The target is an SRPBCC family protein from Aquimarina algiphila. Its binding site combines a helical stretch, where nonpolar Met116, Ile117, Ala121 and Val125 lie among Lys120, Lys124 and Lys128, with the loop from Phe110 to Pro114 and a strand-and-loop segment from Asp50 to Arg54.

Target sequence: MISIKQTFYLDHNIKDVYEFVNDPVNEVSWVSSVKKVEQMVDDQLRLQYDFLGRKETFVMQISTEAFHLRNYKSVEGAFPMKGQQSFESIKNGKATKFDWYFEMDPGKYFGLIPLMIIKKATEKVMKKDGTNLNKLISQSMMSV

The binder is a 112-residue nanobody, numbered sequentially rather than by an antibody scheme.

Starting design: EVQLVESGGGLVQAGGSLRLSCVASGINVGEAFLAWYRQPPGNERDWVATIDEDFIMYADSVKGRFTVSRDNAKNTLYLQMNSLEPEDTATYYCWDLIDNIWGQGTLVTVSS

Every structure and outcome here is computed, and no affinity has been measured. Each trial mutates the incumbent, the best design so far. Mutated residues always belong to the binder, and the residues they touch to the target.

## Trial 1: T50M/D52Q

In CDR2, Thr50 packs against the target's Ile117, and Asp52 forms a salt bridge with Lys124. After T50M/D52Q, the predicted affinity is much lower. The variant finds no reliable pose. Added bulk or lost charge could be responsible, but the paired mutations cannot be separated.

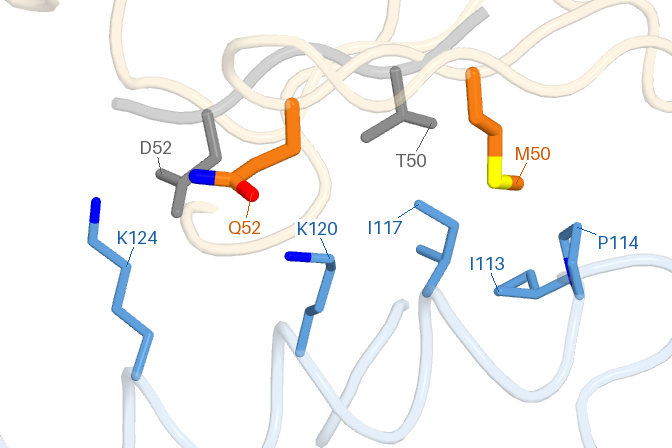
T50M/D52Q beside the target's Ile117, Lys120 and Lys124, with old side chains in gray, new ones in orange and target residues in blue. The close-ups each come from a single predicted structure, whose polar contacts are dashed; the text goes by what most predictions agree on, which may be fewer bonds.

## Trial 2: F33Y

Phe33 in CDR1 rests on the target's Ile117, Lys120, Ala121 and Lys124. With F33Y, the incumbent remains by far the better predicted binder. No convincing complex emerges. Tyrosine adds only a hydroxyl, which may be awkward to bury against this helix.

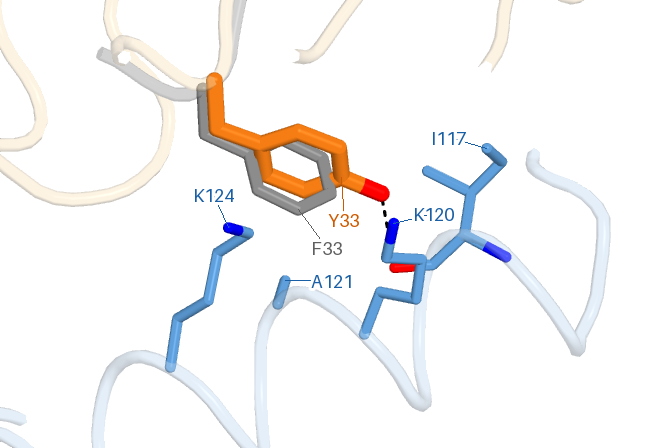
F33Y with the target's Ile117, Lys120, Ala121 and Lys124.

## Trial 3: I98T/N100I

In CDR3, Ile98 contacts the target's Ala121 and Val125, while Asn100 lies against Gly53. The prediction for I98T/N100I is strongly unfavorable. Thr98 now meets Leu52 instead of the helix, and Ile100 only grazes Arg54. Swapping polar and nonpolar character at both positions may misplace the loop.

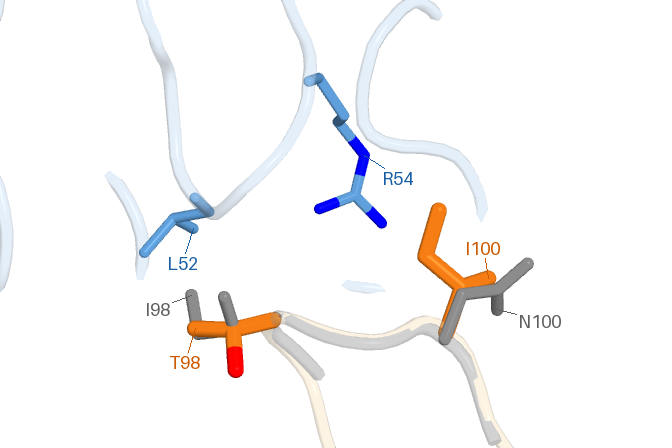
I98T/N100I near the target's Leu52 and Arg54, with the old binder overlaid on the new pose.

## Trial 4: F33W/W95M

This trial changes Phe33, on the target's helix, and CDR3's Trp95, which packs against Leu52 and Ile113. The F33W/W95M variant is the stronger predicted binder and becomes the incumbent.

Trp33 keeps the same helix partners, while Met95 only brushes Leu52. The binder's framework gains contacts: Tyr37 hydrogen bonds to the target's Leu52 backbone, and the target's Arg54 makes a salt bridge with Glu44 and a hydrogen bond with the Arg45 backbone. Some helix contacts go, including that of the binder's Glu31 with Lys124. A slimmer residue 95 may let the framework approach, though this trial alone cannot assign credit.

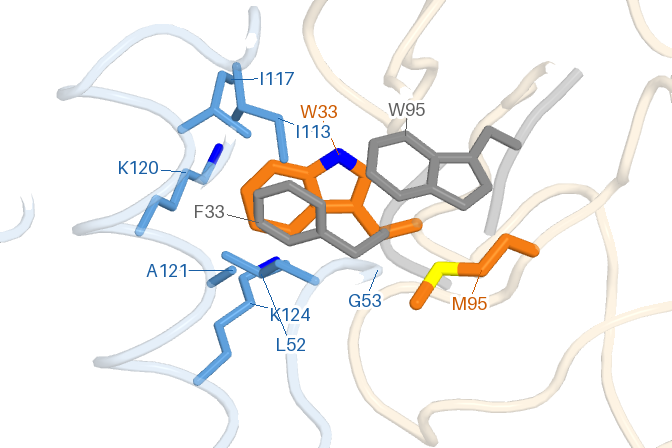
F33W/W95M with the target's Leu52, Ile113, Ile117, Lys120, Ala121 and Lys124.

## Trial 5: D52R

The binder's Asp52 now pairs with the target's Lys120. In the model, D52R severely impairs binding. No dependable pose remains, probably because arginine replaces a salt bridge with a positive charge facing a lysine-rich helix.

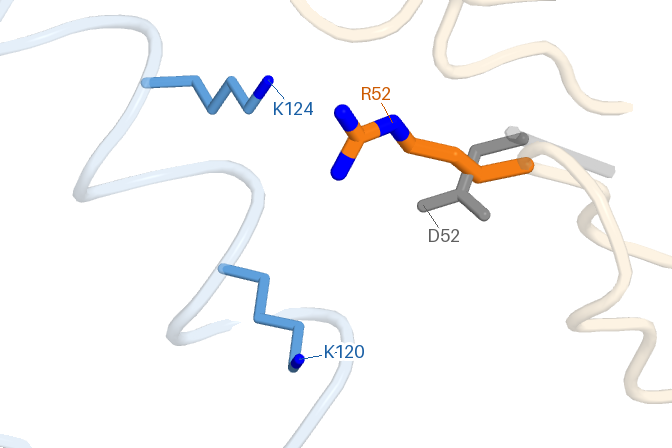
D52R beside the target's Lys120 and Lys124.

## Trial 6: N28S/M95W

Asn28 in CDR1 has no consistent target contact, and Met95 lightly touches the target's Leu52. With N28S/M95W present, the binder's hold is expected to loosen.

Ser28 also stays clear of the target, while Trp95 packs against Leu112 and Ile113. The pose shifts: the binder's Tyr37 moves from Leu52 to Leu112, and its Trp33 loses Lys120 and Lys124. The large ring at 95 is the likelier cause, apparently drawing the binder into a poorer register.

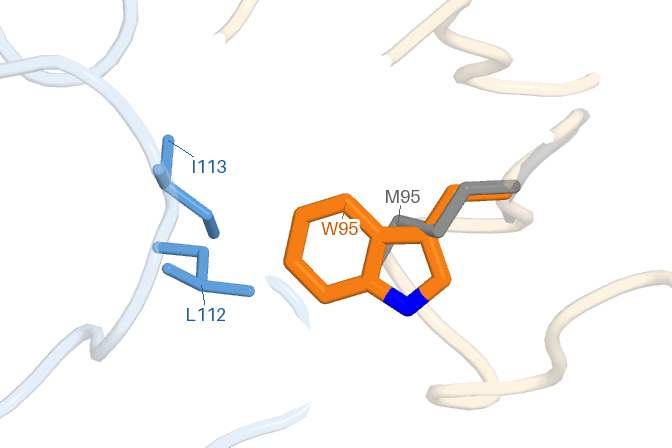
M95W with the target's Leu112 and Ile113, the old binder overlaid on the new pose.

## Trial 7: N100R

The binder's Asn100 now hydrogen bonds to the backbone of the target's Asp50. After N100R, the computed affinity falls sharply. There is no trustworthy pose, and a long, charged side chain may be unable to reproduce the short amide's bond.

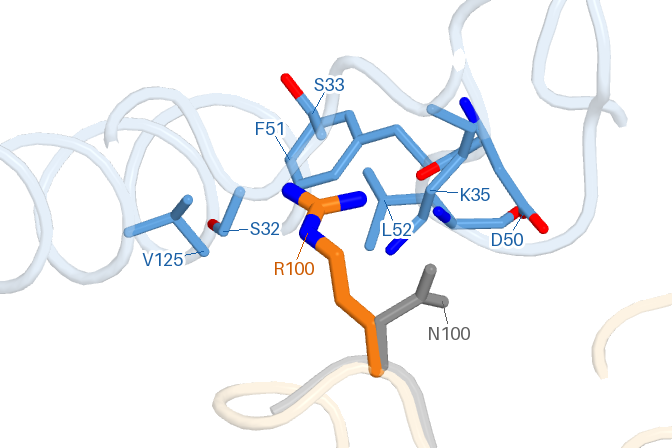
N100R near the target's Ser32, Ser33, Lys35 and Asp50, with the variant overlaid on the earlier design's pose.

## Trial 8: N100I

Asn100, still bonded to the target's Asp50 backbone, now becomes isoleucine. The incumbent is predicted to bind far better than this variant, which again has no settled pose. Isoleucine's side chain cannot hydrogen bond, so together the two substitutions suggest that this spot needs both polarity and modest size.

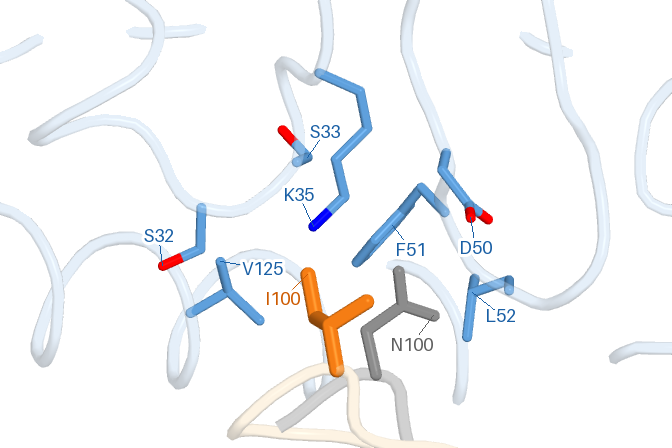
N100I near the target's Lys35, Asp50, Phe51 and Leu52.

## Trial 9: W33F

Trp33 covers the target's Ile117, Lys120, Ala121 and Lys124. W33F is favorable for predicted binding and is carried forward.

Phe33 keeps these partners except Ile117. The binder's Thr50 regains Ile117 and its Phe55 reaches Met116, although its Tyr37 loses the bond to Leu52. The smaller ring may let CDR2 settle against the helix. The new incumbent differs from the start only by W95M, which isolates that mutation as the source of the gain in trial 4.

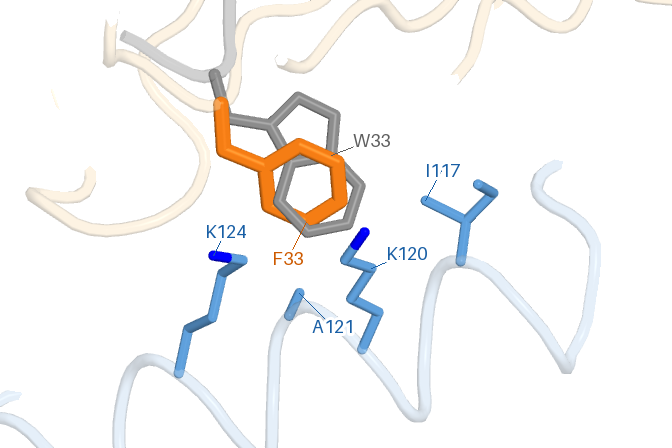
W33F with the target's Ile117, Lys120, Ala121 and Lys124.

## Trial 10: T50Y

Thr50 sits against the target's Ile117. The T50Y variant is a much weaker binder in the prediction. Tyr50 still touches Ile117, and CDR3 gains some packing, but the binder's Glu44 and Arg45 lose Arg54 and its Asp46 loses Gly111. The ring plausibly acts as a wedge that lifts the framework away.

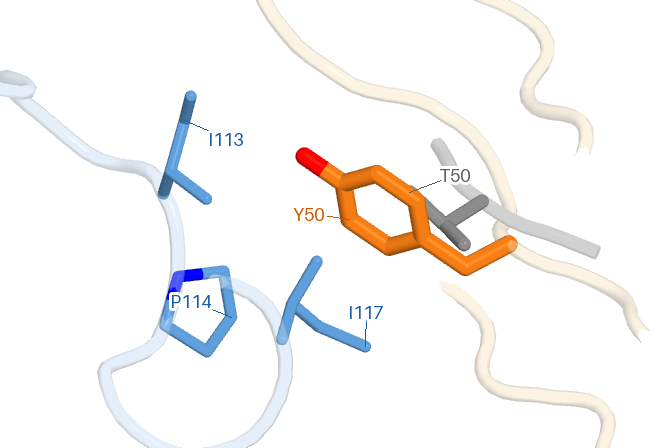
T50Y with the target's Ile113, Pro114 and Ile117.

## Trial 11: N100R

N100R is tried on the current incumbent, where Asn100 also bonds to the target's Asp50 backbone. It greatly impairs modelled binding.

This time there is a pose to inspect. Arg100 hydrogen bonds to the target's Ser32 and Ser33 but lies close to the like-charged Lys35. The binder's Arg45 loses its bond to Arg54, and its Asp46 loses Gly111 and the bond to Leu112. The new hydrogen bonds seem too little to offset repulsion and a disturbed framework.

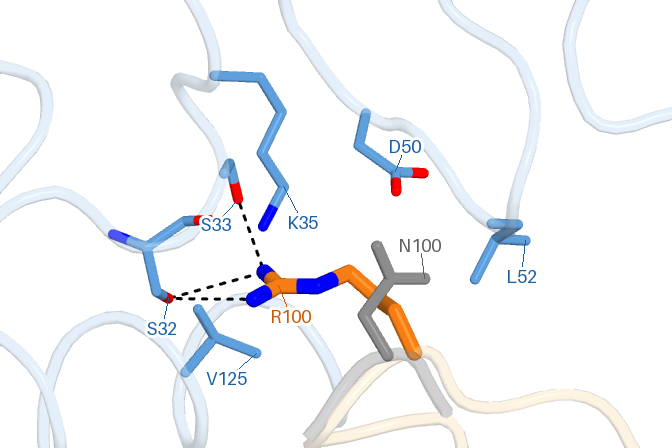
N100R with the target's Ser32, Ser33, Lys35 and Asp50.

## Trial 12: D54G

Asp54 in CDR2 forms a salt bridge with the target's Lys120. With D54G, the binder's predicted grip stays about the same, and the incumbent is kept. Gly54 makes no lasting contact, and the binder's Phe55 slips off Lys120. The bridge may be dispensable because the binder's Asp52 pairs with the same lysine.

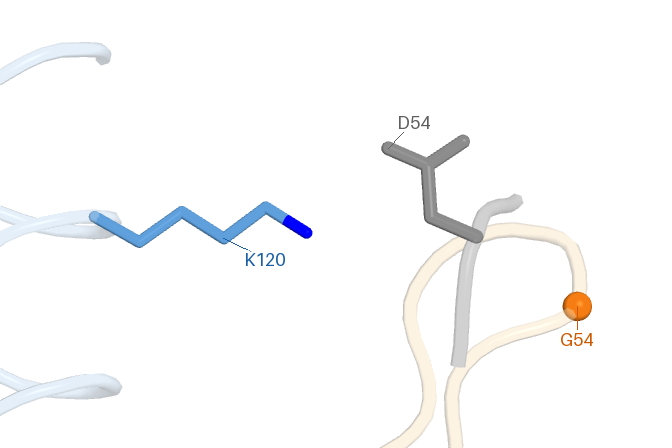
D54G beside the target's Lys120.

## Trial 13: T50I/D52Q

Thr50 touches the target's Ile117, and Asp52 pairs with Lys120. After T50I/D52Q, the expected affinity is far lower.

Ile50 moves to Ile113, and neutral Gln52 only skims Lys120 and Lys124. Despite extra packing elsewhere, the binder's Arg45 and Asp46 lose their hydrogen bonds to the target. Either mutation could be responsible, since other substitutions at each position are costly on their own.

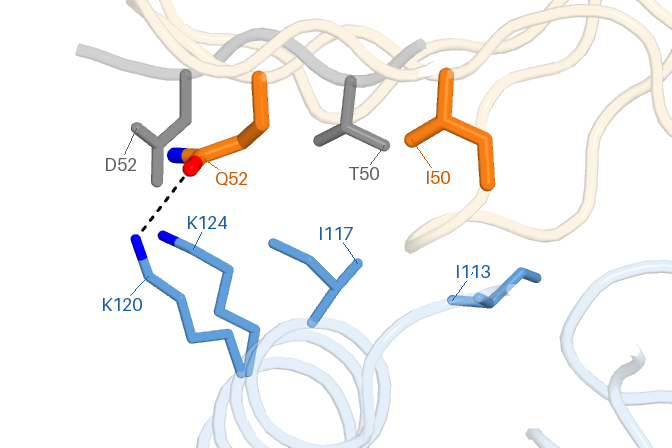
T50I/D52Q with the target's Ile113, Ile117, Lys120 and Lys124.

## Trial 14: F55S

Phe55 in CDR2 lies across the target's Met116, Ile117 and Lys120. The F55S variant roughly matches the incumbent in predicted binding and is not carried forward. Ser55 has no stable partner, while the binder's Tyr37 recovers its bond to Leu52 and its Asp46 leaves Gly111. The contacts do not clearly explain why losing the ring costs so little.

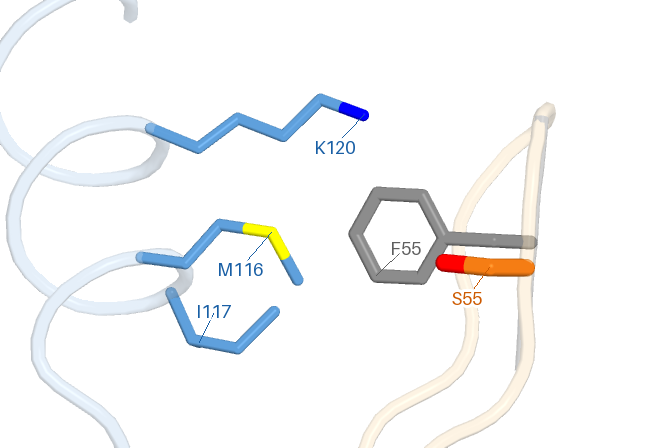
F55S with the target's Met116, Ile117 and Lys120.

## Trial 15: F33Y/L97F

Phe33 packs against the target's Lys120, Ala121 and Lys124, while Leu97 in CDR3 is only in light contact with Leu52, Ile117 and Val125. The computed effect of F33Y/L97F is unfavorable.

Tyr33 keeps its packing and hydrogen bonds to the Ile117 backbone, and Phe97 packs against Leu52, Ile117 and Ala121. However, the binder's Asp46 lets go of Gly111 and Leu112. Extra bulk near the helix may come at the expense of that loop, though neither mutation is isolated here.

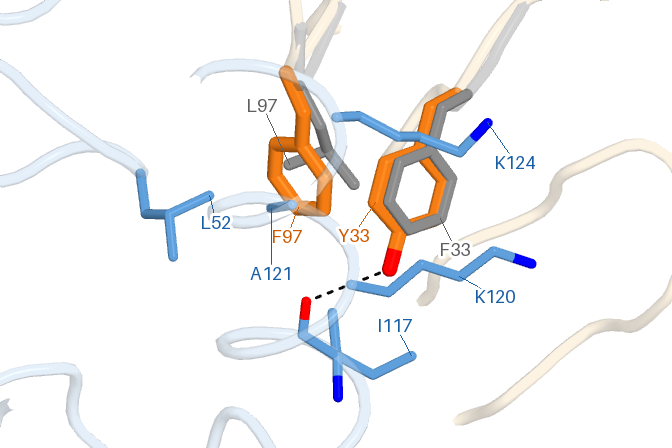
F33Y/L97F with the target's Leu52, Ile117, Lys120, Ala121 and Lys124.

## Trial 16: D99N

Asp99 in CDR3 forms a salt bridge with the target's Lys128. The D99N variant is predicted to be neither clearly stronger nor weaker, so the incumbent stays. Asn99 hydrogen bonds to the same lysine, suggesting that a neutral polar partner is enough.

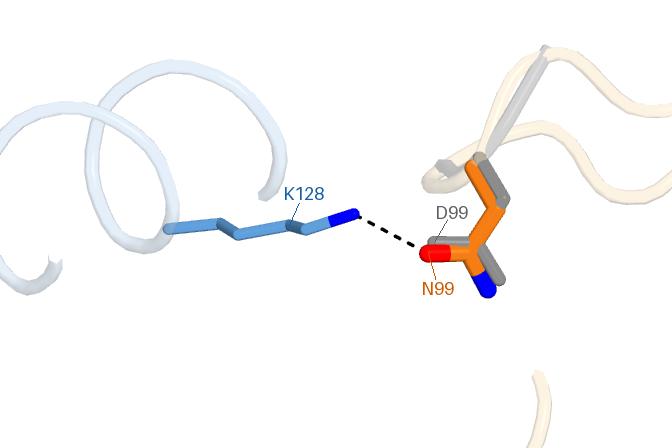
D99N beside the target's Lys128.

## What the target wants

The best design is the one from trial 9. It carries only W95M, yet is predicted to bind far better than the start, with a confidently modelled interface.

Final design: EVQLVESGGGLVQAGGSLRLSCVASGINVGEAFLAWYRQPPGNERDWVATIDEDFIMYADSVKGRFTVSRDNAKNTLYLQMNSLEPEDTATYYCMDLIDNIWGQGTLVTVSS

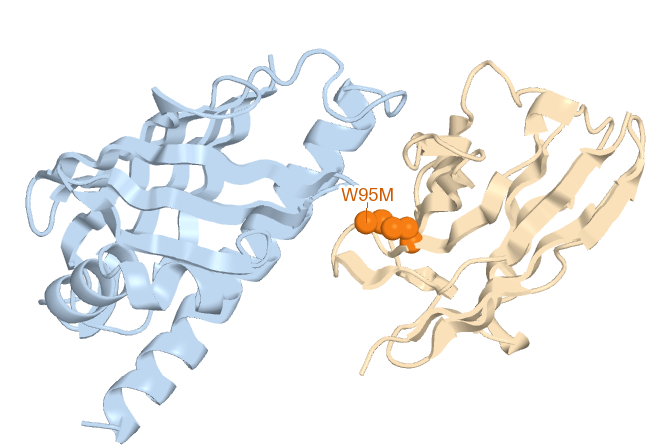
The final complex, with the target in pale blue, the binder in pale orange and the side chain that differs from the start as orange spheres.

The predictions favor a binder that meets the target's helix and neighboring loops together. On the helix, they favor phenylalanine at binder position 33, small threonine at 50 against Ile117, and acidic Asp52 facing Lys120. Methionine suits 95 better than tryptophan, probably by making room for the framework: Glu44 and Arg45 engage the target's Arg54, while Asp46 and Trp47 cover its loop from Gly111 to Pro114. Position 100 favors a compact polar asparagine bonded to the target's Asp50 backbone.

The binder's Asp54, Phe55 and Asp99 each tolerate the one replacement tried. The predictions argue against larger rings at 33, bulk at 50 and 95, positive charge at 52 or 100, and a nonpolar residue at 100. Added local packing tends not to pay when the framework loses its hold on the target.